# Mutating an antibody Fv against a DUF1311 protein

The target is a DUF1311 domain-containing protein from Sphingomonadales.

Target sequence: MILLTLLAAAQTQTIDCDNAVTQSAMTQCARQSFAKADALLNAEYRQTMAIMRKLDAEPGSHPAGDTRPGYAAALTEAQRAWIAFRDAHCRTMGYQMRGGSAEPMLVWGCRETLTRDRTEQLIDLRKN

Starting Fv, numbered sequentially along each chain: VH: QVQLQESGPGLVKPSETLSLTCTVSGFSISSSSWHWVRQAPGKGLEWLGVIKYWGRVRYNTPFTSRLTISVDTSKNQFSLKLSSVTAADTAVYYCARLGFFFDVHWGQGTLVTVSS VL: EIVLTQSPDFQSVTPKEKVTITCRASQSLFFYLHWYQQKPDQSPKLLIKHMLVLDSGIPSRFSGSGSGTDFTLTINSLEAEDAATYYCQQTYNTPRTFGQGTKLEIK

Structure prediction before any mutation:
């Protein structure tokens, strides 16, 4: 009973990425690394968005006659554009190995790298 | 065609500040991240730091107290200042664009000797 | 900091032979491992990026492979102009680090 439970728990663990030897295992590891980076980005995005909404709520934040979006709307537009850029750019990166088993590995790694950089950009934005 | 060229004094006295400039041509400096790398005579390559395209700077740990990297967008240049130099800082200094995926470019390198 | 250890430090080789240089990392790099060639008094020249991908203009006798922490640069039929020092570099973590180098000379 306990041994079967421990084996089941080990079976639900992700691939051992220190010992990944196949391109499919390395691709799964890159996917997992991206998922961690994406979660960190989403947490930072929520924090930065909260600050942008506070700026929108301040008296005088909307100058008379200015038809441009507010702070929160501008950030939403920027993030949507950035996601579209990330995914399109990383497709091009993967095309260095187009049609091969390494292509997905390059795509996911590219996405992770850009996602970690974006998190830093948002931190720098809110500290101004 | 992107080109990088280092410039600055080839001789620096101990305890003074080493100052180098990299002039970038064929590419806008604000559209990329820029690196400094050095190589002591007969030794391997040592990464010094980067200024990211959005302004964040990262330094290799031994240099955090002595190294400053900055950008002058009006001149399309980025610079390195290394304070309190010793003979151990004698090296060829390279500026480089070490981009994410496809866009690696190195300067020619400039030898800086730290000597009395 | 990720340490990269190359092997061998030095190799004297005969033209037309196959040469293998290894790079071992202190932790997994996935595919964030790159290979540079440096000739005397020259800047480093990128050969292979992301473990597997030849840079533009690099001869097909160069190839890269690896898994986890162990990476290999192979020159399948050595040419005289391949005499140089070779470095691996990782871009997985900051600081970026290089291996100590492998010098190839022609017999």
């Amino acid at each position: 009973m306990i041994l079967l439970t421990l084996l089941a728990a080990a079976q639900t663990q992700t691939i051992d990425c220190d010992n990944a030897v196949t391109q499919s295992a390395m691709t799964q590891c890159a996917r997992q690394s991206f998922a961690k980076a994406d979660a960190l980005l989403n947490a930072e995005y929520r924090q930065t968005m909260a600050i942008m909404r506070k700026l929108d709520a301040e008296p005088g934040s909307h100058p008379a006659g200015d038809t441009r979006p507010g702070y929160a709307a501008a950030l939403t537009e920027a993030q949507r554009a950035w996601i579209a850029f990330r995914d399109a750019h990383c497709r091009t990166m993967g095309y260095q190995m187009r049609g091969g088993s390494a292509e997905p590995m390059l795509v996911w790694g590219c996405r992770e790298t850009l996602t970690r950089d974006r998190t830093e950009q948002l931190i720098d934005l809110r500290k101004n | 065609q992107v080109q990088l060229q280092e410039s600055g004094p080839g001789l620096v006295k101990p305890s003074e500040t080493l100052s180098l400039t990299c002039t970038v041509s064929g590419f806008s400096i604000s559209s990329s991240s820029w690196h400094w790398v050095r190589q002591a005579p007969g030794k391997g390559l040592e990464w010094l730091g980067v200024i990211k395209y959005w302004g964040r700077v990262r330094y290799n740990t031994p240099f955090t107290s002595r190294l400053t990297i900055s950008v002058d967008t009006s001149k399309n240049q980025f610079s390195l200042k290394l304070s309190s130099v010793t003979a151990a800082d004698t090296a060829v200094y390279y500026c480089a664009r070490l981009g994410f995926f496809f866009d690696v470019h190195w300067g020619q390198g400039t030898l800086v000797t730290v000597s009395s | 900091e990720i340490v990269l250890t190359q092997s061998p430090d030095f190799q004297s080789v005969t033209p037309k032979e196959k040469v293998t240089i290894t790079c071992r990392a202190s932790q997994s790099l996935f595919f964030y491992l790159h290979w540079y060639q440096q000739k005397p008094d020259q800047s480093p020249k990128l050969l292979i990026k992301h473990m597997l991908v030849l840079d533009s203009g690099i001869p097909s006798r160069f190839s890269g492979s690896g898994s986890g922490t162990d990476f290999t640069l192979t020159i399948n039929s050595l040419e005289a102009e391949d005499a140089a020092t070779y470095y691996c570099q990782q871009t997985y973590n900051t600081p970026r680090t290089f291996g100590q180098g492998t010098k190839l000379e022609i017999k």

All structures and binding outcomes here come from computed models of the complex, not from measurements.

## Light-chain phenylalanine 30 to isoleucine

What happens when isoleucine replaces the ring resting on target Cys29 and Ser33?

Prediction: A gain, making this variant the current lead. Isoleucine keeps Cys29 and trades Ser33 for Ala30. A compact, branched side chain may fit this helix better.

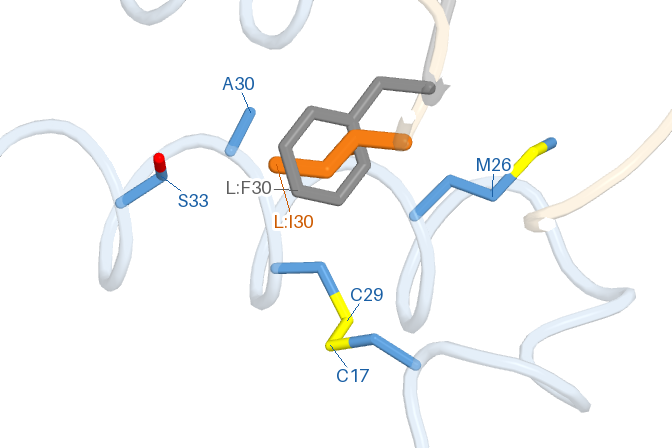
Light-chain phenylalanine 30 (gray) to isoleucine (orange), with target Cys29, Ala30 and Ser33 in blue. In every panel, a dashed line is a polar contact in that particular model; the discussion ignores those that don't recur across predictions.

## Light-chain threonine 94 to arginine

This threonine has no lasting contact with the target. How does a long, positive arginine fare?

Prediction: A loss, so threonine stays. Arginine forms a salt bridge with target Glu120, and heavy-chain Phe100 picks up target Phe85. Positive heavy-chain residues already engage Glu120, so another charge may crowd them.

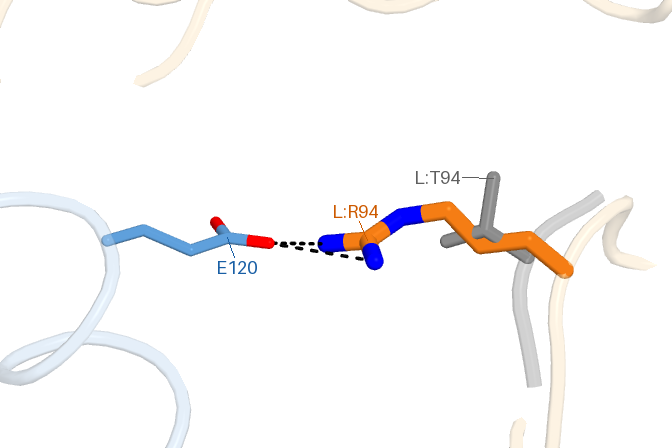
Light-chain threonine 94 to arginine, with target Glu120.

## Heavy-chain arginine 58 to histidine

Arginine here forms a salt bridge with target Glu120. What does a shorter, mostly neutral histidine do?

Prediction: The variant gains and becomes the current lead. Histidine hydrogen-bonds to Glu120, which also exchanges a salt bridge with heavy-chain Lys52 for one with heavy-chain Arg56. Less crowding of positive charge could explain the benefit.

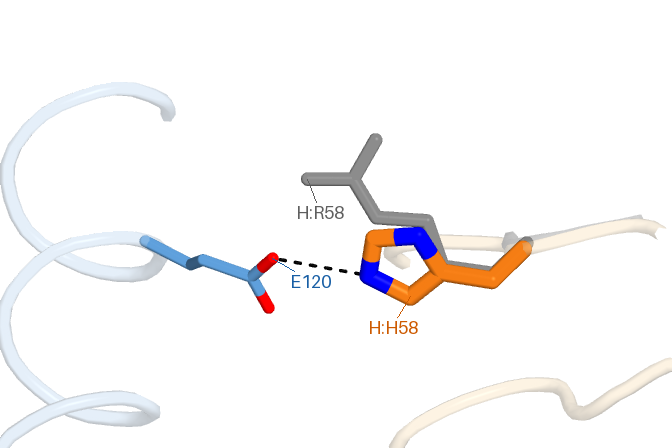
Heavy-chain arginine 58 to histidine, beside target Glu120.

## Light-chain tyrosine 32 to aspartate

The tyrosine hydrogen-bonds to target Glu112 and the backbone of Gly109. What if it becomes aspartate?

Prediction: This mutation brings a loss and is dropped. Aspartate holds no steady contact, although the light-chain Tyr92 backbone gains a hydrogen bond to target Arg116. Aspartate is probably too short for the old bonds, and Glu112 may repel it.

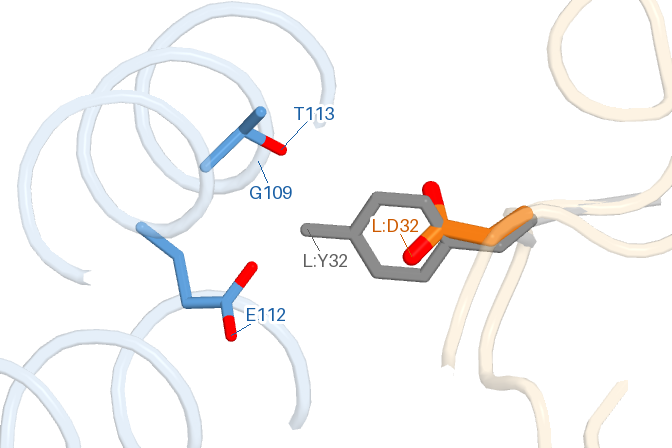
Light-chain tyrosine 32 to aspartate, with target Gly109, Glu112 and Thr113.

## Heavy-chain phenylalanine 102 to alanine

In the current lead, this ring lies against target Gln96. What follows from trimming it to a methyl group?

Prediction: Little changes, and the current lead stands. Alanine only grazes Gln96, and light-chain Leu52 leaves target Met97. The ring seems to contribute little in this setting.

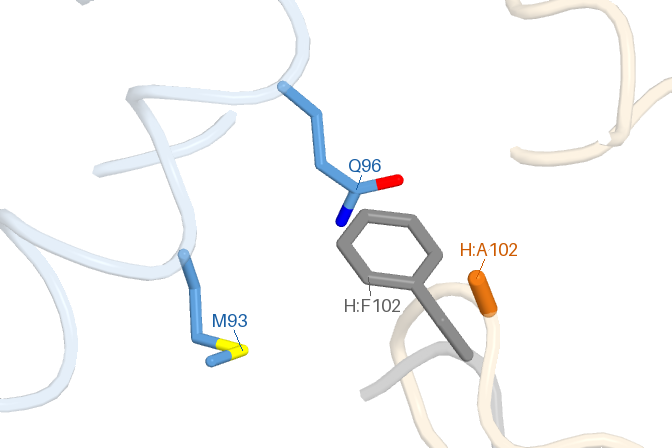
Heavy-chain phenylalanine 102 to alanine, near target Met93 and Gln96.

## Heavy-chain phenylalanine 102 to tyrosine

What if the same ring, lying against target Gln96, acquires a hydroxyl?

Prediction: Neither gain nor loss, so phenylalanine remains. Tyrosine finds no lasting partner on the target, which again suggests that this contact with Gln96 is dispensable.

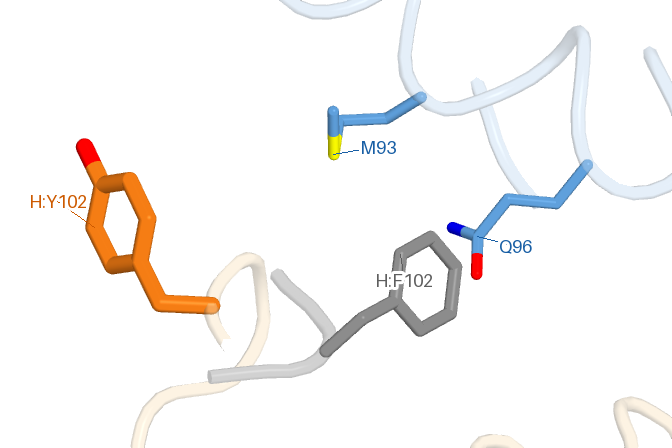
Heavy-chain phenylalanine 102 to tyrosine, near target Met93 and Gln96.

## Heavy-chain tryptophan 54 to threonine

Tryptophan covers target Asp117, Glu120, Gln121 and Asp124, hydrogen-bonding to the last. How does a small, polar threonine compare?

Prediction: A large loss, and tryptophan is kept. Threonine touches only Asp117 and Gln121. Nearby, heavy-chain Tyr53 moves its hydrogen bond from Gln121 to Asp117, and Glu120 switches from heavy-chain Arg56 to Lys52. The broad indole probably spans these helical turns as threonine cannot.

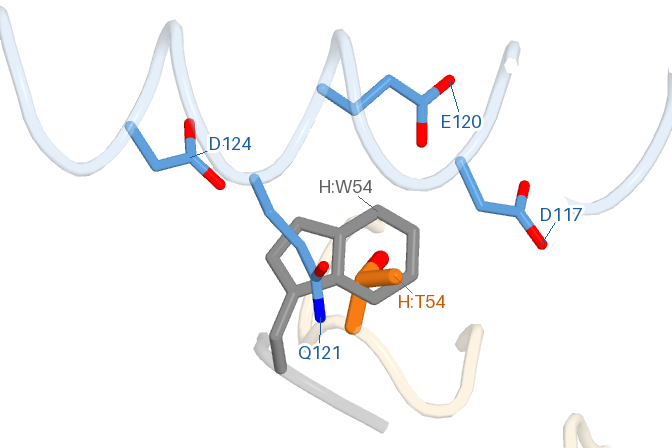
Heavy-chain tryptophan 54 to threonine, with target Asp117, Glu120, Gln121 and Asp124.

## Heavy-chain phenylalanine 100 to leucine

This ring presses against target Gly109, Cys110 and Thr113. What does a smaller, nonaromatic leucine bring?

Prediction: A gain, carried forward in the current lead. Leucine itself has no steady target contact, but heavy-chain Phe101 now meets Gly109 and hydrogen-bonds through its backbone to target His89, which heavy-chain Phe102 also reaches. Light-chain Ser28 loses its hydrogen bond to the target Cys17 backbone. Removing bulk may let the neighboring rings settle better.

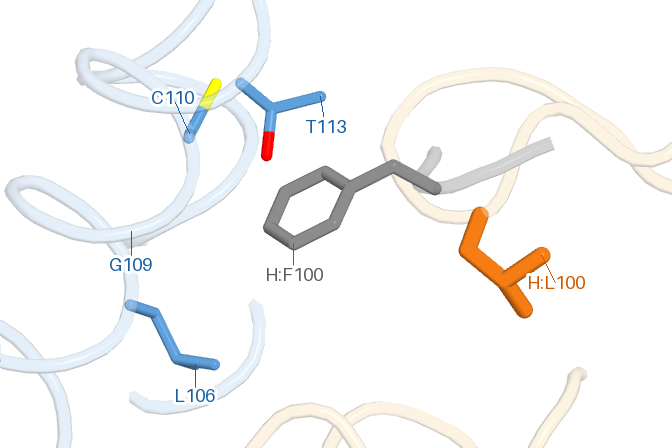
Heavy-chain phenylalanine 100 to leucine, with target Gly109, Cys110 and Thr113.

## Light-chain isoleucine 30 to phenylalanine

Isoleucine sits on target Cys29 and Ala30. With the heavy chain now altered, how does the original ring perform?

Prediction: Reverting produces a loss, so isoleucine stays. The ring touches target Cys17 and Cys29 but misses Ala30, while light-chain Leu52 leaves target Met97 and Ala102. Both comparisons at this position point to a better fit for isoleucine.

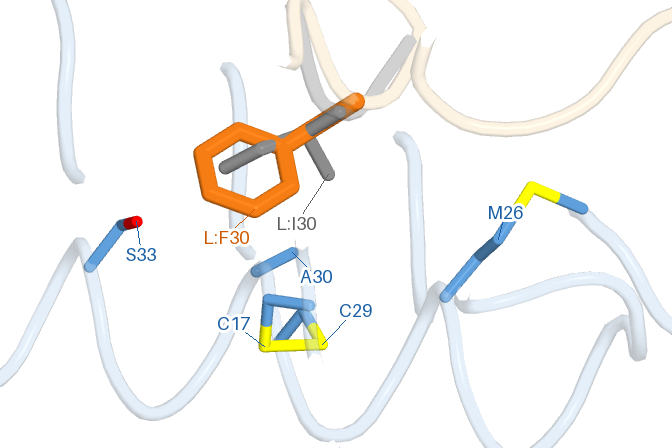
Light-chain isoleucine 30 to phenylalanine, with target Cys17, Cys29 and Ala30.

## Heavy-chain tryptophan 54 to threonine, revisited

Tryptophan still spans target Asp117, Glu120, Gln121 and Asp124. What does threonine do now that heavy-chain Leu100 is present?

Prediction: The loss is again large, and the mutation is discarded. This time threonine touches and hydrogen-bonds to Asp124, but heavy-chain Arg56 loses Glu120, and heavy-chain Lys52 shifts from Asp117 to Glu120. That hydrogen bond apparently cannot make up for the ring's broad coverage.

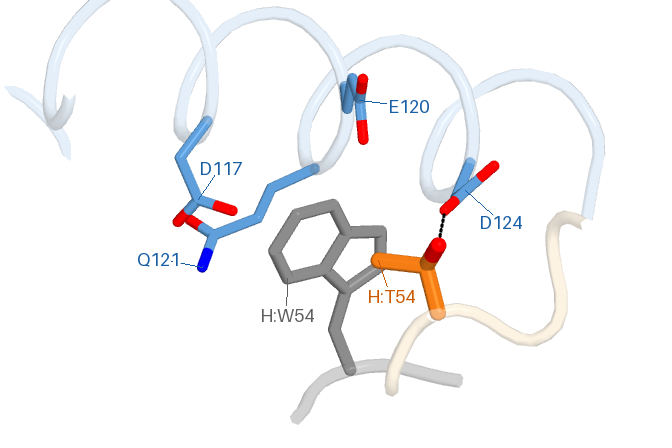
Heavy-chain tryptophan 54 to threonine, beside target Asp117, Glu120, Gln121 and Asp124.

## Heavy-chain phenylalanine 102 to methionine

This ring now rests on target His89 and Leu114. How does a flexible methionine compare?

Prediction: A loss, leaving the current lead unchanged. Methionine makes no lasting contact, and heavy-chain Phe101 loses both its bond to His89 and its contact with target Thr113. The ring may matter more in its new location, though the earlier neutral variants used different side chains as well as a different lead.

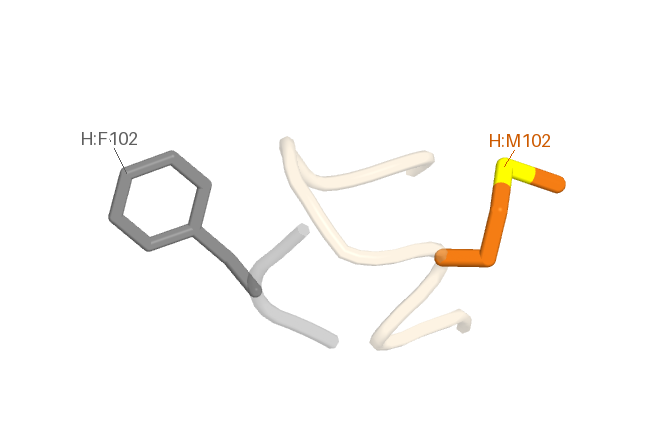
Heavy-chain phenylalanine 102 to methionine, with the old binder overlaid on the new pose and no target residue close enough to draw.

## Light-chain leucine 52 to valine

Leucine contacts target Met97 and Ala102. What is the effect of shortening it to valine?

Prediction: The two designs are about level, and leucine stays. Valine merely brushes both residues, while light-chain Ser28 regains its bond to the target Cys17 backbone. Either the packing matters little or the changes offset each other.

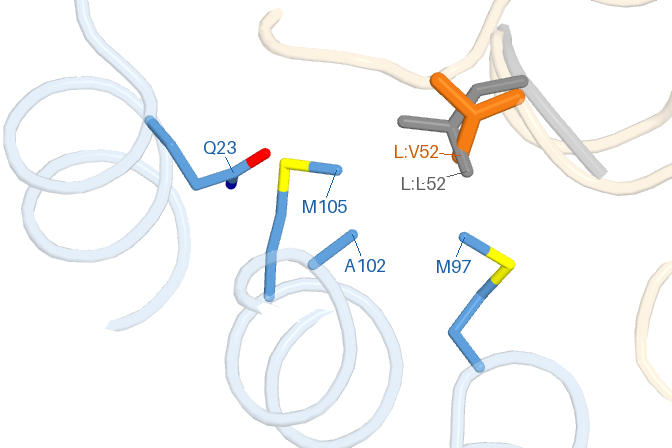
Light-chain leucine 52 to valine, near target Met97 and Ala102.

## Light-chain phenylalanine 31 to methionine

The ring occupies a nonpolar patch formed by target Ala30, Met105, Leu106 and Gly109. What happens with methionine there?

Prediction: No clear change, so phenylalanine is retained. Methionine keeps only Met105 and Gly109, but hydrogen bonds appear from light-chain Ser28 to target Cys17 and Asp18, and from light-chain Tyr92 to target Arg116. These may balance the reduced packing.

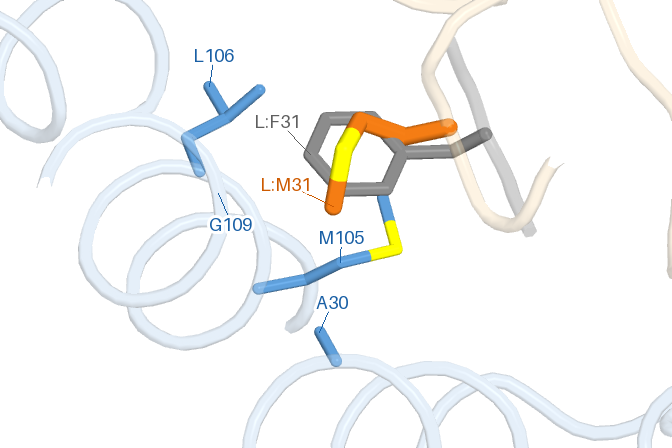
Light-chain phenylalanine 31 to methionine, with target Ala30, Met105, Leu106 and Gly109.

## Heavy-chain arginine 56 to tyrosine

Arginine lies along target Glu120 and forms salt bridges with it and Asp124. What does an uncharged tyrosine do here?

Prediction: The variant suffers a large loss and is set aside. Tyrosine still touches Glu120, but both bridges vanish, as do the hydrogen bonds from heavy-chain His58 to Glu120 and heavy-chain Phe101 to target His89. This acidic surface likely needs a positive partner at this spot.

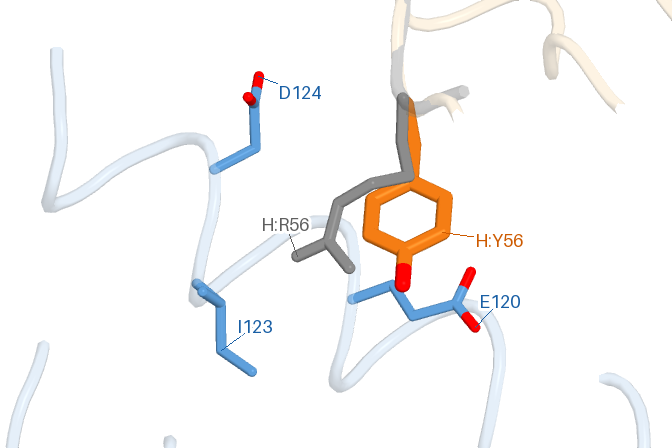
Heavy-chain arginine 56 to tyrosine, with target Glu120, Ile123 and Asp124.

## Light-chain leucine 52 to isoleucine

What if the leucine against target Met97 and Ala102 keeps its size but branches differently?

Prediction: Essentially a tie, and the current lead holds. Isoleucine retains Met97 alone, and light-chain Ser28 again bonds to target Cys17. Together with valine, this suggests a position tolerant of different aliphatic shapes.

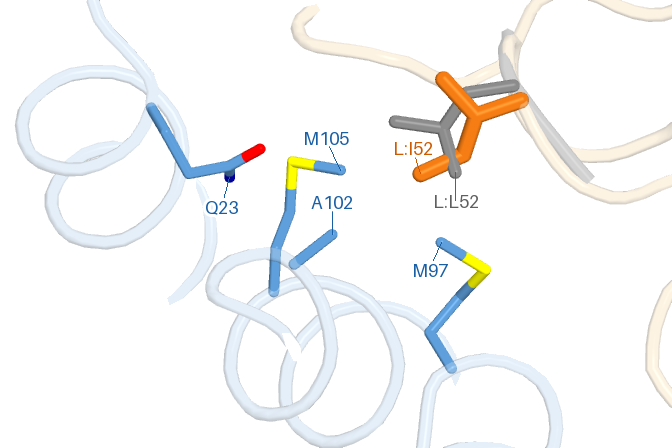
Light-chain leucine 52 to isoleucine, near target Met97 and Ala102.

## Light-chain serine 28 to tryptophan

Serine touches Asp18 in a target loop. How does a much larger tryptophan fare?

Prediction: The result is a loss, so serine remains. Tryptophan contacts target Cys17, Asp18, Cys29 and Ser33, and its backbone hydrogen-bonds to Asp18. Meanwhile, heavy-chain Phe101 trades packing on target Gly109 and Cys110 for His89 and Thr92, losing its backbone hydrogen bond. The added bulk may unsettle the fit elsewhere.

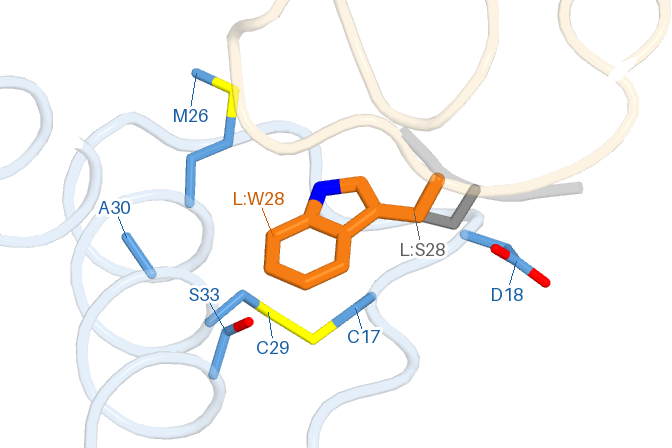
Light-chain serine 28 to tryptophan, with target Cys17, Asp18, Cys29 and Ser33.

## The final design

The best design combines light-chain phenylalanine 30 to isoleucine, heavy-chain arginine 58 to histidine and heavy-chain phenylalanine 100 to leucine. Together they give a large predicted gain over the start, with a confidently modeled interface.

Final sequence: VH: QVQLQESGPGLVKPSETLSLTCTVSGFSISSSSWHWVRQAPGKGLEWLGVIKYWGRVHYNTPFTSRLTISVDTSKNQFSLKLSSVTAADTAVYYCARLGLFFDVHWGQGTLVTVSS VL: EIVLTQSPDFQSVTPKEKVTITCRASQSLIFYLHWYQQKPDQSPKLLIKHMLVLDSGIPSRFSGSGSGTDFTLTINSLEAEDAATYYCQQTYNTPRTFGQGTKLEIK

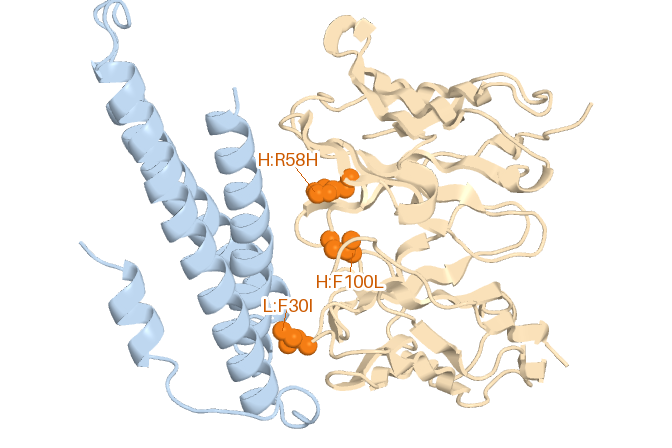
The final complex, with the target pale blue, the binder pale orange and the mutated side chains as orange spheres.

## What this target wants from a binder

On the target's acidic helix, from Asp117 to Asp124, the predictions favor a broad ring at heavy-chain Trp54 and a positive charge at heavy-chain Arg56. Replacing either gives the largest predicted losses. Placement of charge seems to matter more than quantity, since histidine is favored over arginine at heavy-chain 58.

Around target His89 and Gly109, the models favor leucine at heavy-chain 100, with neighboring Phe101 and Phe102 making the contacts. In the light chain, they favor compact Ile30 against target Cys29 and Ala30, and the hydrogen-bonding reach of Tyr32. Light-chain positions 31 and 52 tolerate the hydrophobic alternatives tried.

The predictions argue against arginine at light-chain 94, aspartate at light-chain 32, tryptophan at light-chain 28 and methionine at heavy-chain 102. Extra local contacts do not guarantee a predicted gain, so each side chain is best judged along with its effect on the rest of the interface.